# Swapping side chains on a minibinder for a MreB-like protein

The target is an actin homologue MreB-like C-terminal domain-containing protein from a bioreactor metagenome.

Target sequence: MFAQGHAALCRYYNRLKEYRSITLVDIGGYTVDILTVHDFRLDRSSCASLRMGTITLYSRIQDTLRKSDILLSDELVTDAIQGKIQHSCKDLIQTVVVQTTEDYCKELLNALRERGLDLRLPTVFAGGGAELLESRLRSGDINTVAILNRFANADGYRVLLG

Starting binder: SETEAERQARIADVKKNIAAVQKTGKDEDKKELLKAIYRLVYPDLSDAEVDRRAEEARKELSARTVVILGQTYYNLGQ

Predicted complex (target, then binder):
């Protein structure tokens, strides 16, 4: 049986070729690690590590909520970021979490741009932070090719806890 | 000359090799994943050229990075 849809296969391969240069942003607990790959070859000048991993976000949320005598564990902060928290102060917590997370994402994206990254070029987000921030990383000013949530689980968080 | 069945086989090979690298992290599995990715993206490359390119990439890229690349092209293939 001979191939049908030759034009469809050509469009598929042309799409794959558009993504031969990819920037990876790995949002971990301590650091956000960056590298760019061109046709699977590492661009060593693109390698960078920013000390603003998710511990920064968690600490900011917890410090802000402490001003209102609300003390959340890291686990409850994760629940709040995901919109799952059950708490009598849920409205205040959600307000703080939404604003703090947006500020963190803006600062992170600005830091990436200051290092010369053009986020309109193909970008892949990985790490526990990518899972936490997924909805914001899919926004329209970022060319997000993938968010790799299943790589993000406990490993980055465990590095923070030792 | 490629059929959809051949394309799907290449996509499945990437997924299989992602799982292998995630279990072991070994260089042998990393190279096999890179070969699977090269075959998916460049279906006309000879086996020798796939092997050569995968070996050069293996030397530069961590297992985590190769898994991320594999998953990216797997998702693009869907």
């Amino acid at each position: 049986m001979f191939a049908q849809g030759h034009a469809a296969l050509c469009r598929y391969y042309n799409r794959l070729k558009e993504y031969r240069s990819i920037t990876l942003v790995d949002i971990g607990g301590y650091t956000v690690d960056i590298l760019t790959v061109h046709d699977f070859r590492l661009d060593r000048s693109s390698c960078a590590s920013l000390r603003m991993g998710t511990i920064t976000l968690y600490s900011r949320i917890q410090d802000t909520l402490r001003k209102s005598d609300i003390l959340l564990s890291d686990e409850l902060v994760t629940d709040a970021i995901q919109g799952k928290i059950q708490h009598s102060c849920k409205d205040l917590i959600q307000t703080v979490v939404v604003q703090t997370t947006e500020d963190y994402c803006k600062e992170l994206l600005n830091a990436l741009r200051e290092r010369g990254l053009d986020l309109r070029l193909p970008t892949v987000f990985a790490g526990g932070g990518a899972e936490l921030l997924e909805s914001r990383l899919r926004s329209g000013d970022i060319n997000t090719v993938a968010i790799l949530n299943r790589f993000a689980n406990a490993d980055g968080y465990r590095v923070l806890l030792g | 000359s490629e059929t959809e069945a051949e394309r799907q086989a290449r996509i499945a090979d990437v997924k299989k090799n992602i799982a292998a690298v995630q279990k072991t992290g070994k260089d042998e599995d990393k190279k096999e994943l890179l070969k699977a990715i090269y075959r998916l993206v460049y279906p006309d490359l000879s086996d020798a050229e796939v092997d050569r390119r995968a070996e050069e990439a293996r030397k530069e890229l961590s297992a985590r990075t190769v898994v991320i690349l594999g998953q990216t092209y797997y998702n693009l293939g869907q």

All the structures and binding outcomes here are computational predictions, and none has been measured.

## 1. Glu2Asp + Arg7Phe

Glu2Asp + Arg7Phe is predicted to boost binding over the starting design. In the binder's first helix, Arg7 lies against target Leu9 and Tyr12; phenylalanine keeps both and adds Ala8 and Tyr13. In the binder's opening loop, Glu2 hydrogen-bonds to target Tyr13, whereas the shorter aspartate rests on Leu9, and the backbone of binder Leu40 picks up a bond to Tyr13. Binder Glu4 also gains contact with target His6 and Leu9.

An aromatic ring plausibly suits this leucine and tyrosine patch better than a charged arginine, although the two swaps cannot be judged separately. Both are carried forward.

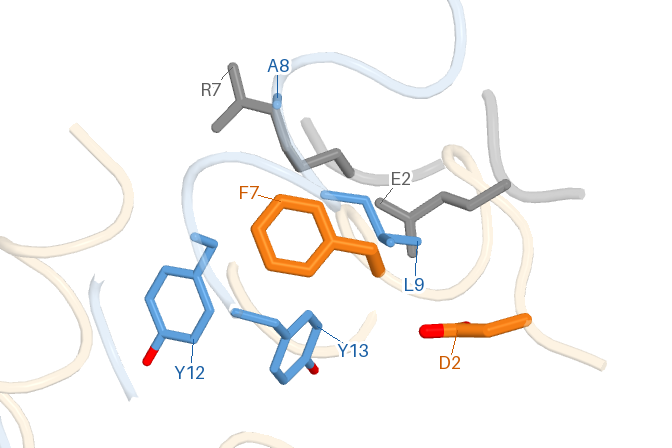
Arg7Phe and Glu2Asp beside target Ala8, Leu9, Tyr12 and Tyr13, with old side chains in gray, new ones in orange and target residues in blue. Only one of the repeated predictions is pictured each time, with dashes for its possible hydrogen bonds; a bond that most other predictions lack is treated as absent in the text.

## 2. Arg10Phe + Tyr74Phe

Arg10Phe + Tyr74Phe comes out behind the best design so far in the prediction. Binder Arg10, in the first helix, hydrogen-bonds to target Tyr13, while phenylalanine there finds no lasting partner. In the binder's fourth helix, position 74 goes from no regular contact to grazing target Asp155. Binder Asp2 and Glu4 also lose their hold on target Leu9.

The variant seems to give up polar interactions without burying either new ring against the target, and an added contact between binder Asn75 and target Val159 does not compensate. Neither swap is kept.

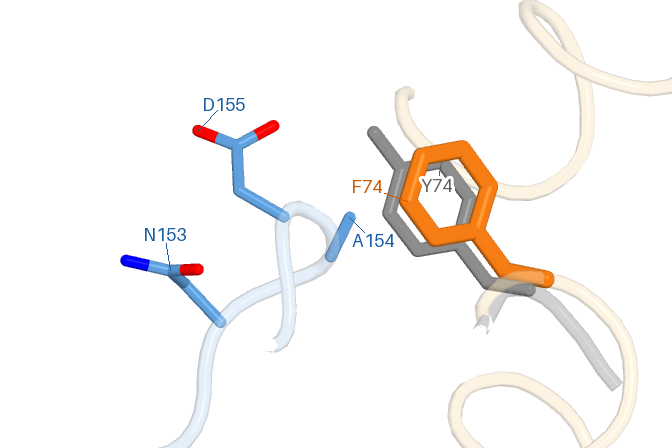
Tyr74Phe near target Asn153, Ala154 and Asp155.

## 3. Asn75Leu

Asn75Leu leaves predicted binding about where it was. The asparagine, in the binder's fourth helix, only brushes target Leu148, whereas leucine settles against Tyr157 and Val159. That looks like a sensible hydrophobic match, and the contacts do not explain why it brings no gain. The best design so far keeps Asn75.

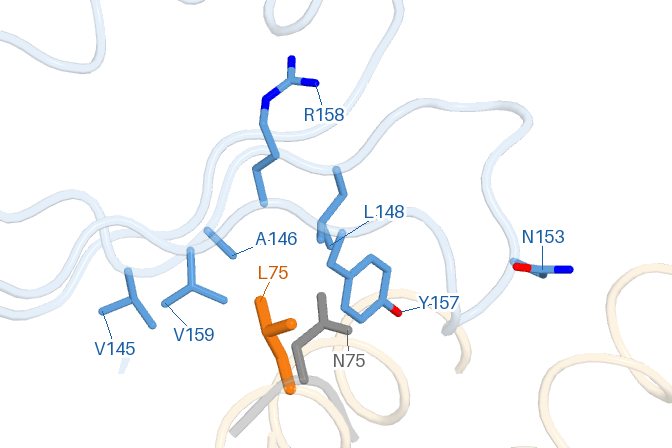
Asn75Leu among target residues including Leu148, Tyr157 and Val159.

## 4. Tyr73Phe

Tyr73Phe is computed to be roughly neutral. With either ring, this fourth-helix position sits against target Leu16, Ile22 and Phe40, and its backbone hydrogen-bonds to target Tyr12. Nearby, binder Leu76 gains contact with target Arg15. The ring appears to do the work here, with little owed to the hydroxyl. Tyrosine stays.

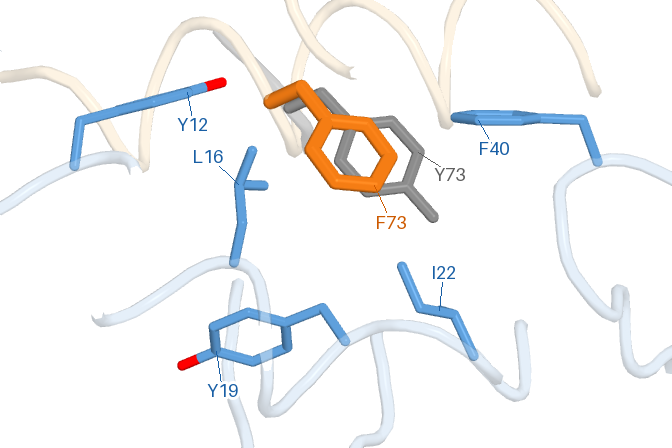
Tyr73Phe with target Tyr12, Leu16, Tyr19, Ile22 and Phe40.

## 5. Thr3Val + Ile18Met + Pro43Leu

Together, Thr3Val + Ile18Met + Pro43Leu is expected to hurt. Both loop swaps add packing: binder Val3 lies on target Gly5 and Leu9 where threonine made only glancing contact, and binder Leu43 reaches Leu9 while keeping the proline's contact with Tyr13. In the first helix, however, methionine loses the contact that Ile18 makes with target Ala154.

Binder Asp2 and Glu4 also come away from the target. Removing the proline may loosen its loop, but any of the three swaps could be responsible, and all are dropped.

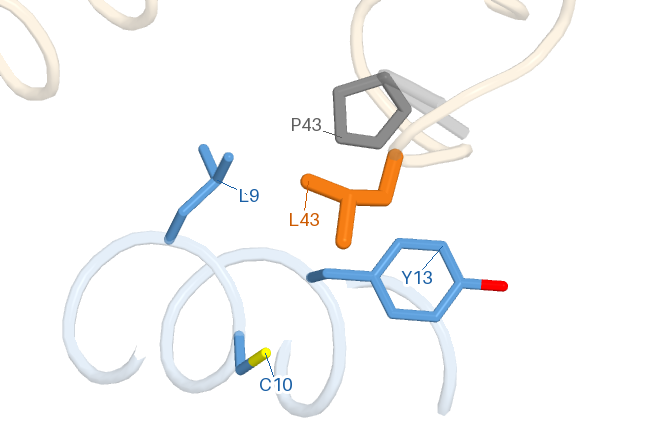
Pro43Leu beside target Leu9, Cys10 and Tyr13, with the old binder laid onto the new pose.

## 6. Val41Trp + Gly77Val

Val41Trp + Gly77Val is predicted to diminish binding sharply. Binder Val41, in the second helix, fits against target Leu16 and Phe40, and binder Gly77, near the end of the fourth, just skims target Tyr12. The variant cannot be placed reliably on the target, so its contacts are unknown. Crowding is a reasonable guess, since tryptophan is much larger than valine, and valine adds a branched side chain where there was none. Both swaps are discarded.

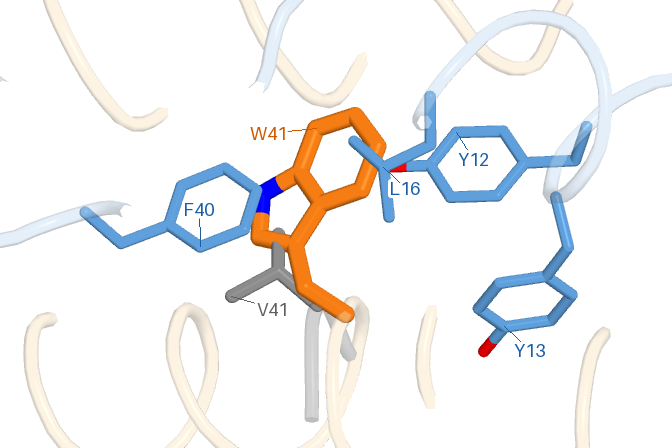
Val41Trp with target Tyr12, Tyr13, Leu16 and Phe40, the variant laid onto the earlier design's pose.

## 7. Ile37Leu

Ile37Leu comes out ahead in the prediction. In the best design so far, this second-helix isoleucine has no consistent contact with the target, but leucine reaches target Phe40. Other contacts form too: binder Tyr38 hydrogen-bonds to the backbone of target Asp39, binder Glu60 regains a salt bridge to target Arg41 that was lost in variant 1, and binder Leu69 meets target Val37. Binder Glu4 loses its contacts and Phe7 leaves target Ala8.

Moving the branch one carbon outward probably lets the side chain fit the target's ring, and leucine is also generally more comfortable in a helix. Leu37 is carried forward.

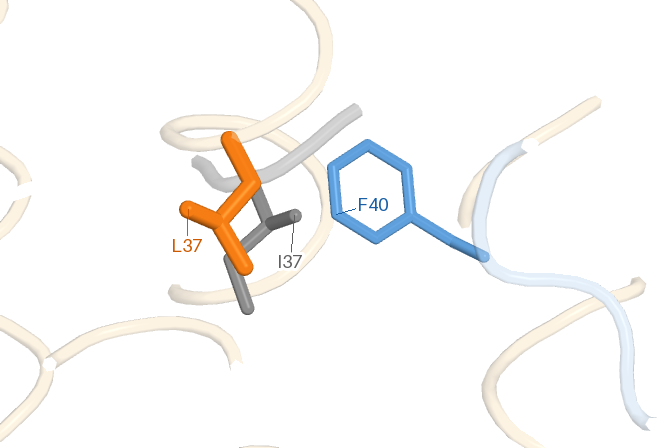
Ile37Leu next to target Phe40.

## 8. Leu34Phe + Leu40Glu + Glu60Val

Leu34Phe + Leu40Glu + Glu60Val is computed to be strongly unfavorable. Before the swaps, binder Glu60 in the third helix forms a salt bridge with target Arg41 and a hydrogen bond to the backbone of Leu42. In the binder's second helix, Leu40 rests on target Tyr12 and Leu34 lightly touches target Phe40.

No trustworthy arrangement of the complex emerges afterward. Valine cannot make the glutamate's polar bonds, and position 40 now puts a charge at a hydrophobic contact; either could be costly, as could the extra bulk at 34. None is kept.

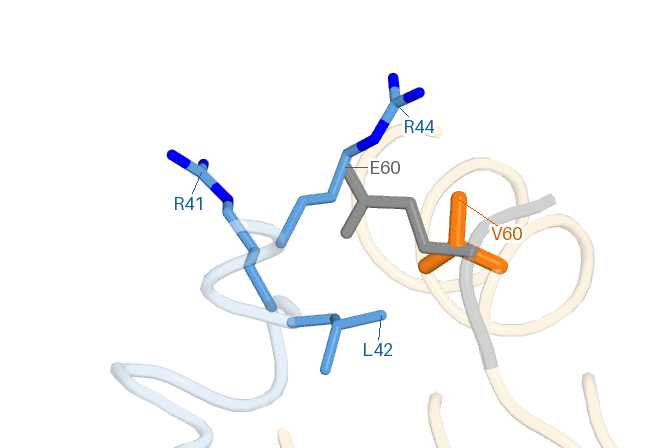
Glu60Val beside target Arg41, Leu42 and Arg44.

## 9. Ala20Arg

With Ala20Arg, the prediction hardly moves. Neither alanine nor arginine at this first-helix position engages the target in any steady way, so the added charge presumably has nothing to act on across the interface. The binder keeps Ala20.

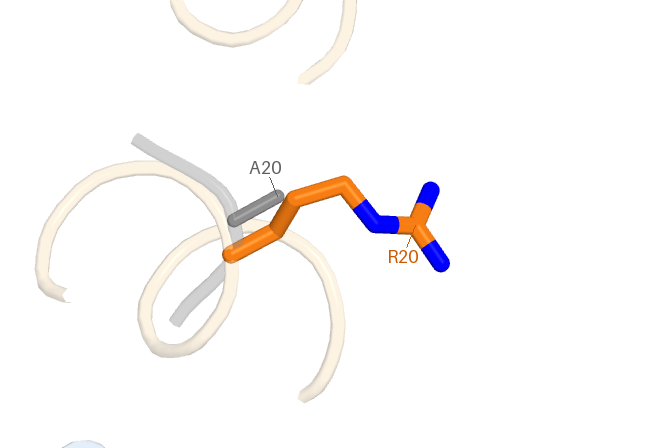
Ala20Arg, with no target residue close enough to be drawn.

## 10. Arg10Lys + Ile68Gln + Asn75Leu

Arg10Lys + Ile68Gln + Asn75Leu is expected to help. Binder Ile68, in the fourth helix, lies on target Leu24, Ala126, Leu148 and Phe151. Glutamine keeps all but Phe151 and adds a hydrogen bond to target Asp26, which makes chemical sense for a hydrophobic patch with an acidic edge. Binder Leu75 again trades a faint touch on target Leu148 for packing with Tyr157 and Val159.

Binder Lys10 loses the arginine's hydrogen bond to target Tyr13, as does the backbone of binder Leu40, but binder Asp2 now bonds to that tyrosine. Binder Val41 and Tyr73 lose contact with target Leu16. Since Asn75Leu alone was neutral in an earlier background, the Gln68 bond is a tempting explanation, but no variant isolates it. All three swaps enter the best design so far.

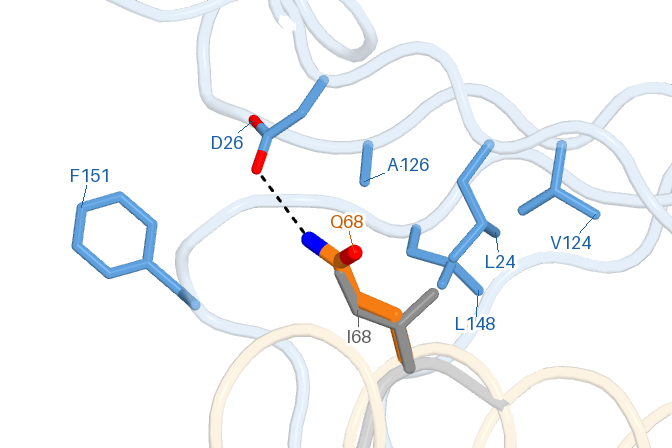
Ile68Gln with target Leu24, Asp26, Val124, Ala126, Leu148 and Phe151.

## 11. Thr65Trp

Thr65Trp comes out about level in the prediction. In the binder's fourth helix, threonine contacts only target Leu35, while tryptophan spreads over Leu24, Asp26 and Asp33 as well. Binder Arg64 gains a salt bridge to target Asp33, but binder Leu61 leaves target Leu42. Covering acidic groups with a large ring may cost about as much as the extra packing returns. Thr65 is retained.

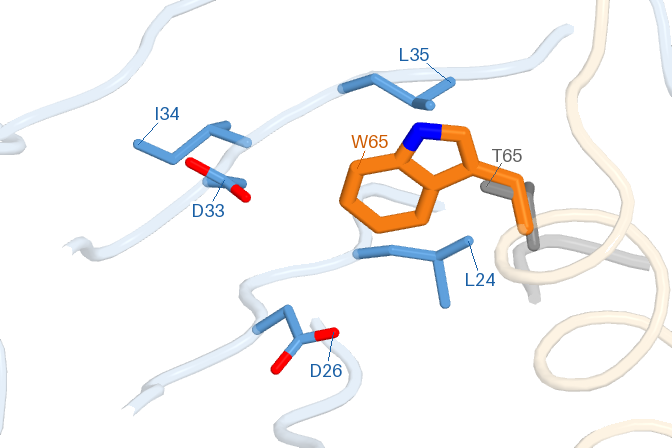
Thr65Trp near target Leu24, Asp26, Asp33, Ile34 and Leu35.

## 12. Leu34Ala + Leu69Ser + Leu76Ile

The prediction puts Leu34Ala + Leu69Ser + Leu76Ile far behind. In the binder's fourth helix, Leu69 normally sits on target Leu24 and Val37, and Leu76 on target Arg15, Tyr19 and Val145; binder Leu34 only grazes target Phe40. The variant's placement is too uncertain to yield new contacts.

A small polar serine on a hydrophobic surface is an obvious suspect. Still, isoleucine changes the shape at 76, and alanine at 34 could weaken the binder's own fold. All three leucines stay.

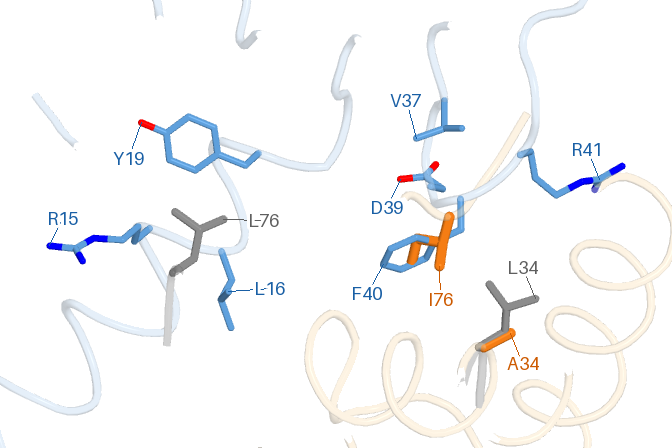
Leu76Ile and Leu34Ala near target residues including Arg15, Tyr19 and Phe40, the variant laid onto the earlier design's pose.

## 13. Gln71Trp + Tyr73Pro

Gln71Trp + Tyr73Pro is predicted to diminish binding. Binder Tyr73 lies against target Tyr19, Ile22 and Phe40 and hydrogen-bonds to the Tyr19 backbone; proline gives all this up, leaving a backbone bond to target Tyr12. At binder position 71, tryptophan stays on target Leu148 and Tyr157 and adds Ala152, but loses the glutamine's hydrogen bond to Tyr157.

Proline may also distort the fourth helix, which would fit binder Gln68 slipping off target Ala126 and binder Leu76 off Val145. The swaps' separate effects are unknown, and both are dropped.

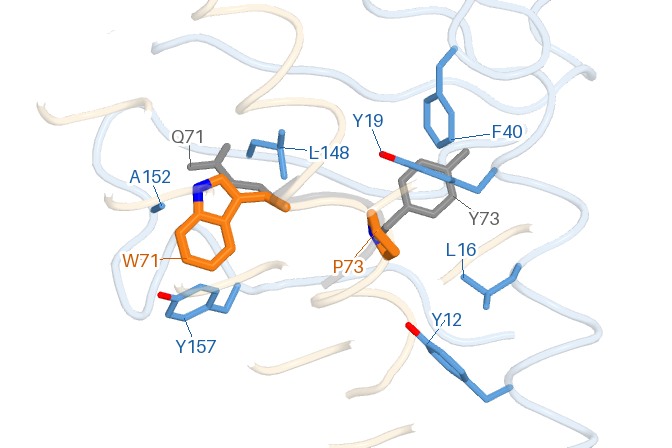
Gln71Trp and Tyr73Pro with target residues including Tyr12, Tyr19, Phe40, Leu148 and Tyr157.

## 14. Asp2Glu + Phe7Leu + Tyr38Thr

Asp2Glu + Phe7Leu + Tyr38Thr is computed to be unfavorable. Binder positions 2 and 7 keep the same target partners. The visible loss is in the second helix, where Tyr38 lies along target Asp39 and Phe40 and bonds to the Asp39 backbone, while threonine scarcely reaches Phe40. Binder Tyr73 and Leu76 lose some packing too, against gains around target Tyr12 and Tyr13.

Shortening residue 38 is a plausible cause, though leucine at 7 may also cover its patch less well than a ring. The best design so far is unchanged.

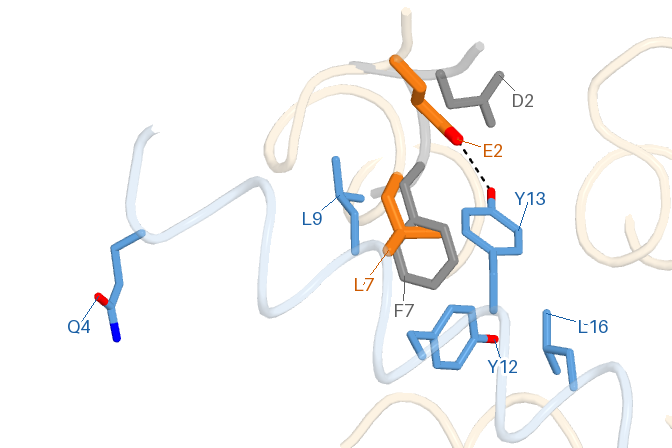
Phe7Leu and Asp2Glu beside target Gln4, Leu9, Tyr12, Tyr13 and Leu16.

## 15. Lys15His

Lys15His is expected to make little difference. Both side chains at this first-helix position merely brush target Ala154, and the only addition is some packing between binder Glu60 and target Arg41. The position seems too peripheral to matter much, and lysine stays.

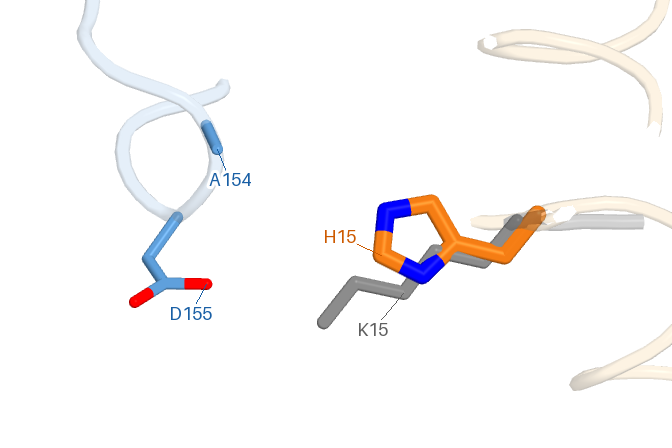
Lys15His near target Ala154 and Asp155.

## 16. Gln22Glu

Predicted binding is essentially unchanged by Gln22Glu. Binder Gln22, in the first helix, hydrogen-bonds to the backbone of target Ala152. Glutamate, which lacks the amide donor, loses that bond and only skims target Asn153. The bond is probably worth little, perhaps because water can replace it. The swap is not taken up.

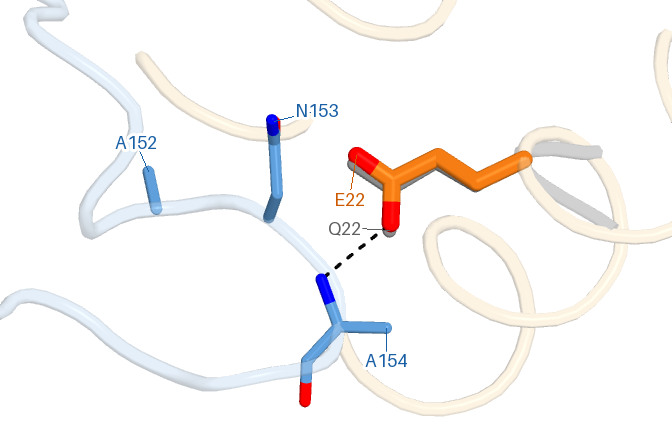
Gln22Glu beside target Ala152, Asn153 and Ala154.

## 17. Asp2Gln + Gln71Met

Asp2Gln + Gln71Met roughly ties with the best design so far in the prediction. Binder Gln2 preserves the aspartate's hydrogen bond and packing with target Tyr13 and adds Leu9, suggesting that a negative charge is unnecessary there. Binder Met71 keeps target Leu148 but loses both packing and hydrogen bonding with Tyr157. The two effects may be small or may cancel, and neither swap is kept.

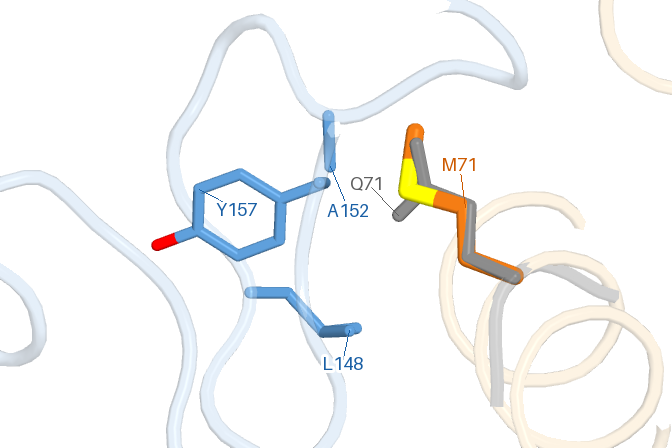
Gln71Met with target Leu148, Ala152 and Tyr157.

## 18. Lys15Arg + Tyr73Phe

Lys15Arg + Tyr73Phe is computed to be neither favorable nor unfavorable. Where lysine hardly reached the target, binder Arg15 rests on Ala154 and forms a salt bridge with Asp155. Binder Phe73 keeps the ring contacts with target Tyr19, Ile22 and Phe40 but loses the bond to the Tyr19 backbone, and binder Gln68 leaves target Leu24. Gains and losses could offset each other, though variants 4 and 15 suggest that both positions simply tolerate these kinds of swap. Neither is carried forward.

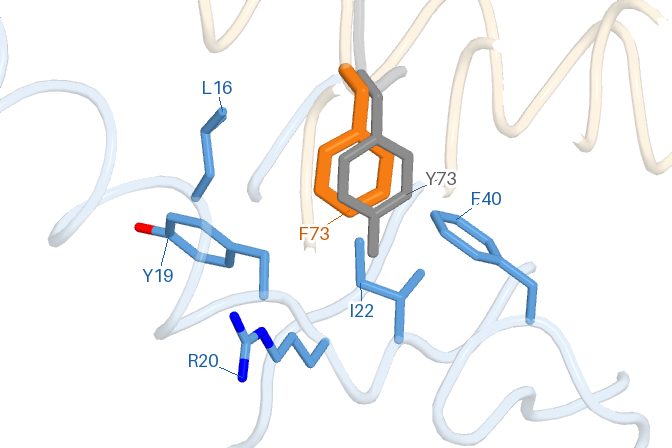
Tyr73Phe among target Leu16, Tyr19, Arg20, Ile22 and Phe40.

## The final design and what the target wants

The best design overall is variant 10, which carries Glu2Asp + Arg7Phe + Arg10Lys + Ile37Leu + Ile68Gln + Asn75Leu. It comes out far ahead of the start in the prediction, with a confidently modelled interface.

Final binder: SDTEAEFQAKIADVKKNIAAVQKTGKDEDKKELLKALYRLVYPDLSDAEVDRRAEEARKELSARTVVQLGQTYYLLGQ

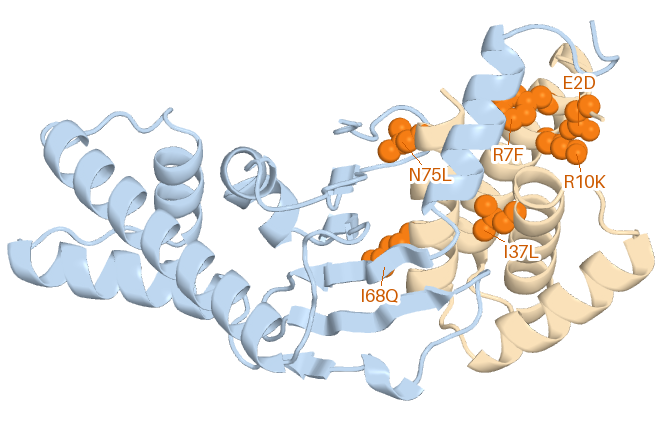
The whole final complex, with the target in pale blue, the binder in pale orange and the side chains that differ from the start as orange spheres.

The predictions favor a binder that surrounds target Phe40 with well-fitted hydrophobic side chains: Leu37, Tyr38, Val41, Tyr42 and a ring at 73, either tyrosine or phenylalanine. Leucine at 37 is the only gain traced to a single swap. They also favor binder Phe7 over target Leu9, Tyr12 and Tyr13, with a polar residue at binder position 2 to bond to Tyr13 and a hydrophobic one at 40 against target Leu16. Along the binder's fourth helix, Leu69 covers target Leu24 and Val37, while Leu76 meets target Arg15, Tyr19 and Val145.

Where the target is charged, the favored design answers with polar partners. Binder Glu60 pairs with target Arg41 and the Leu42 backbone, and binder Arg64 and Gln68 both engage target Asp26. Binder positions 15, 20 and 22 appear tolerant, and extra contact at 65 or 75 brings no predicted gain by itself.

The warnings all come from combined swaps, so each is an inference. With that caution, the predictions argue against great bulk at binder position 41, charge at 40, a small polar residue at 69, proline at 73, and removing the ring at 38 or the carboxylate at 60.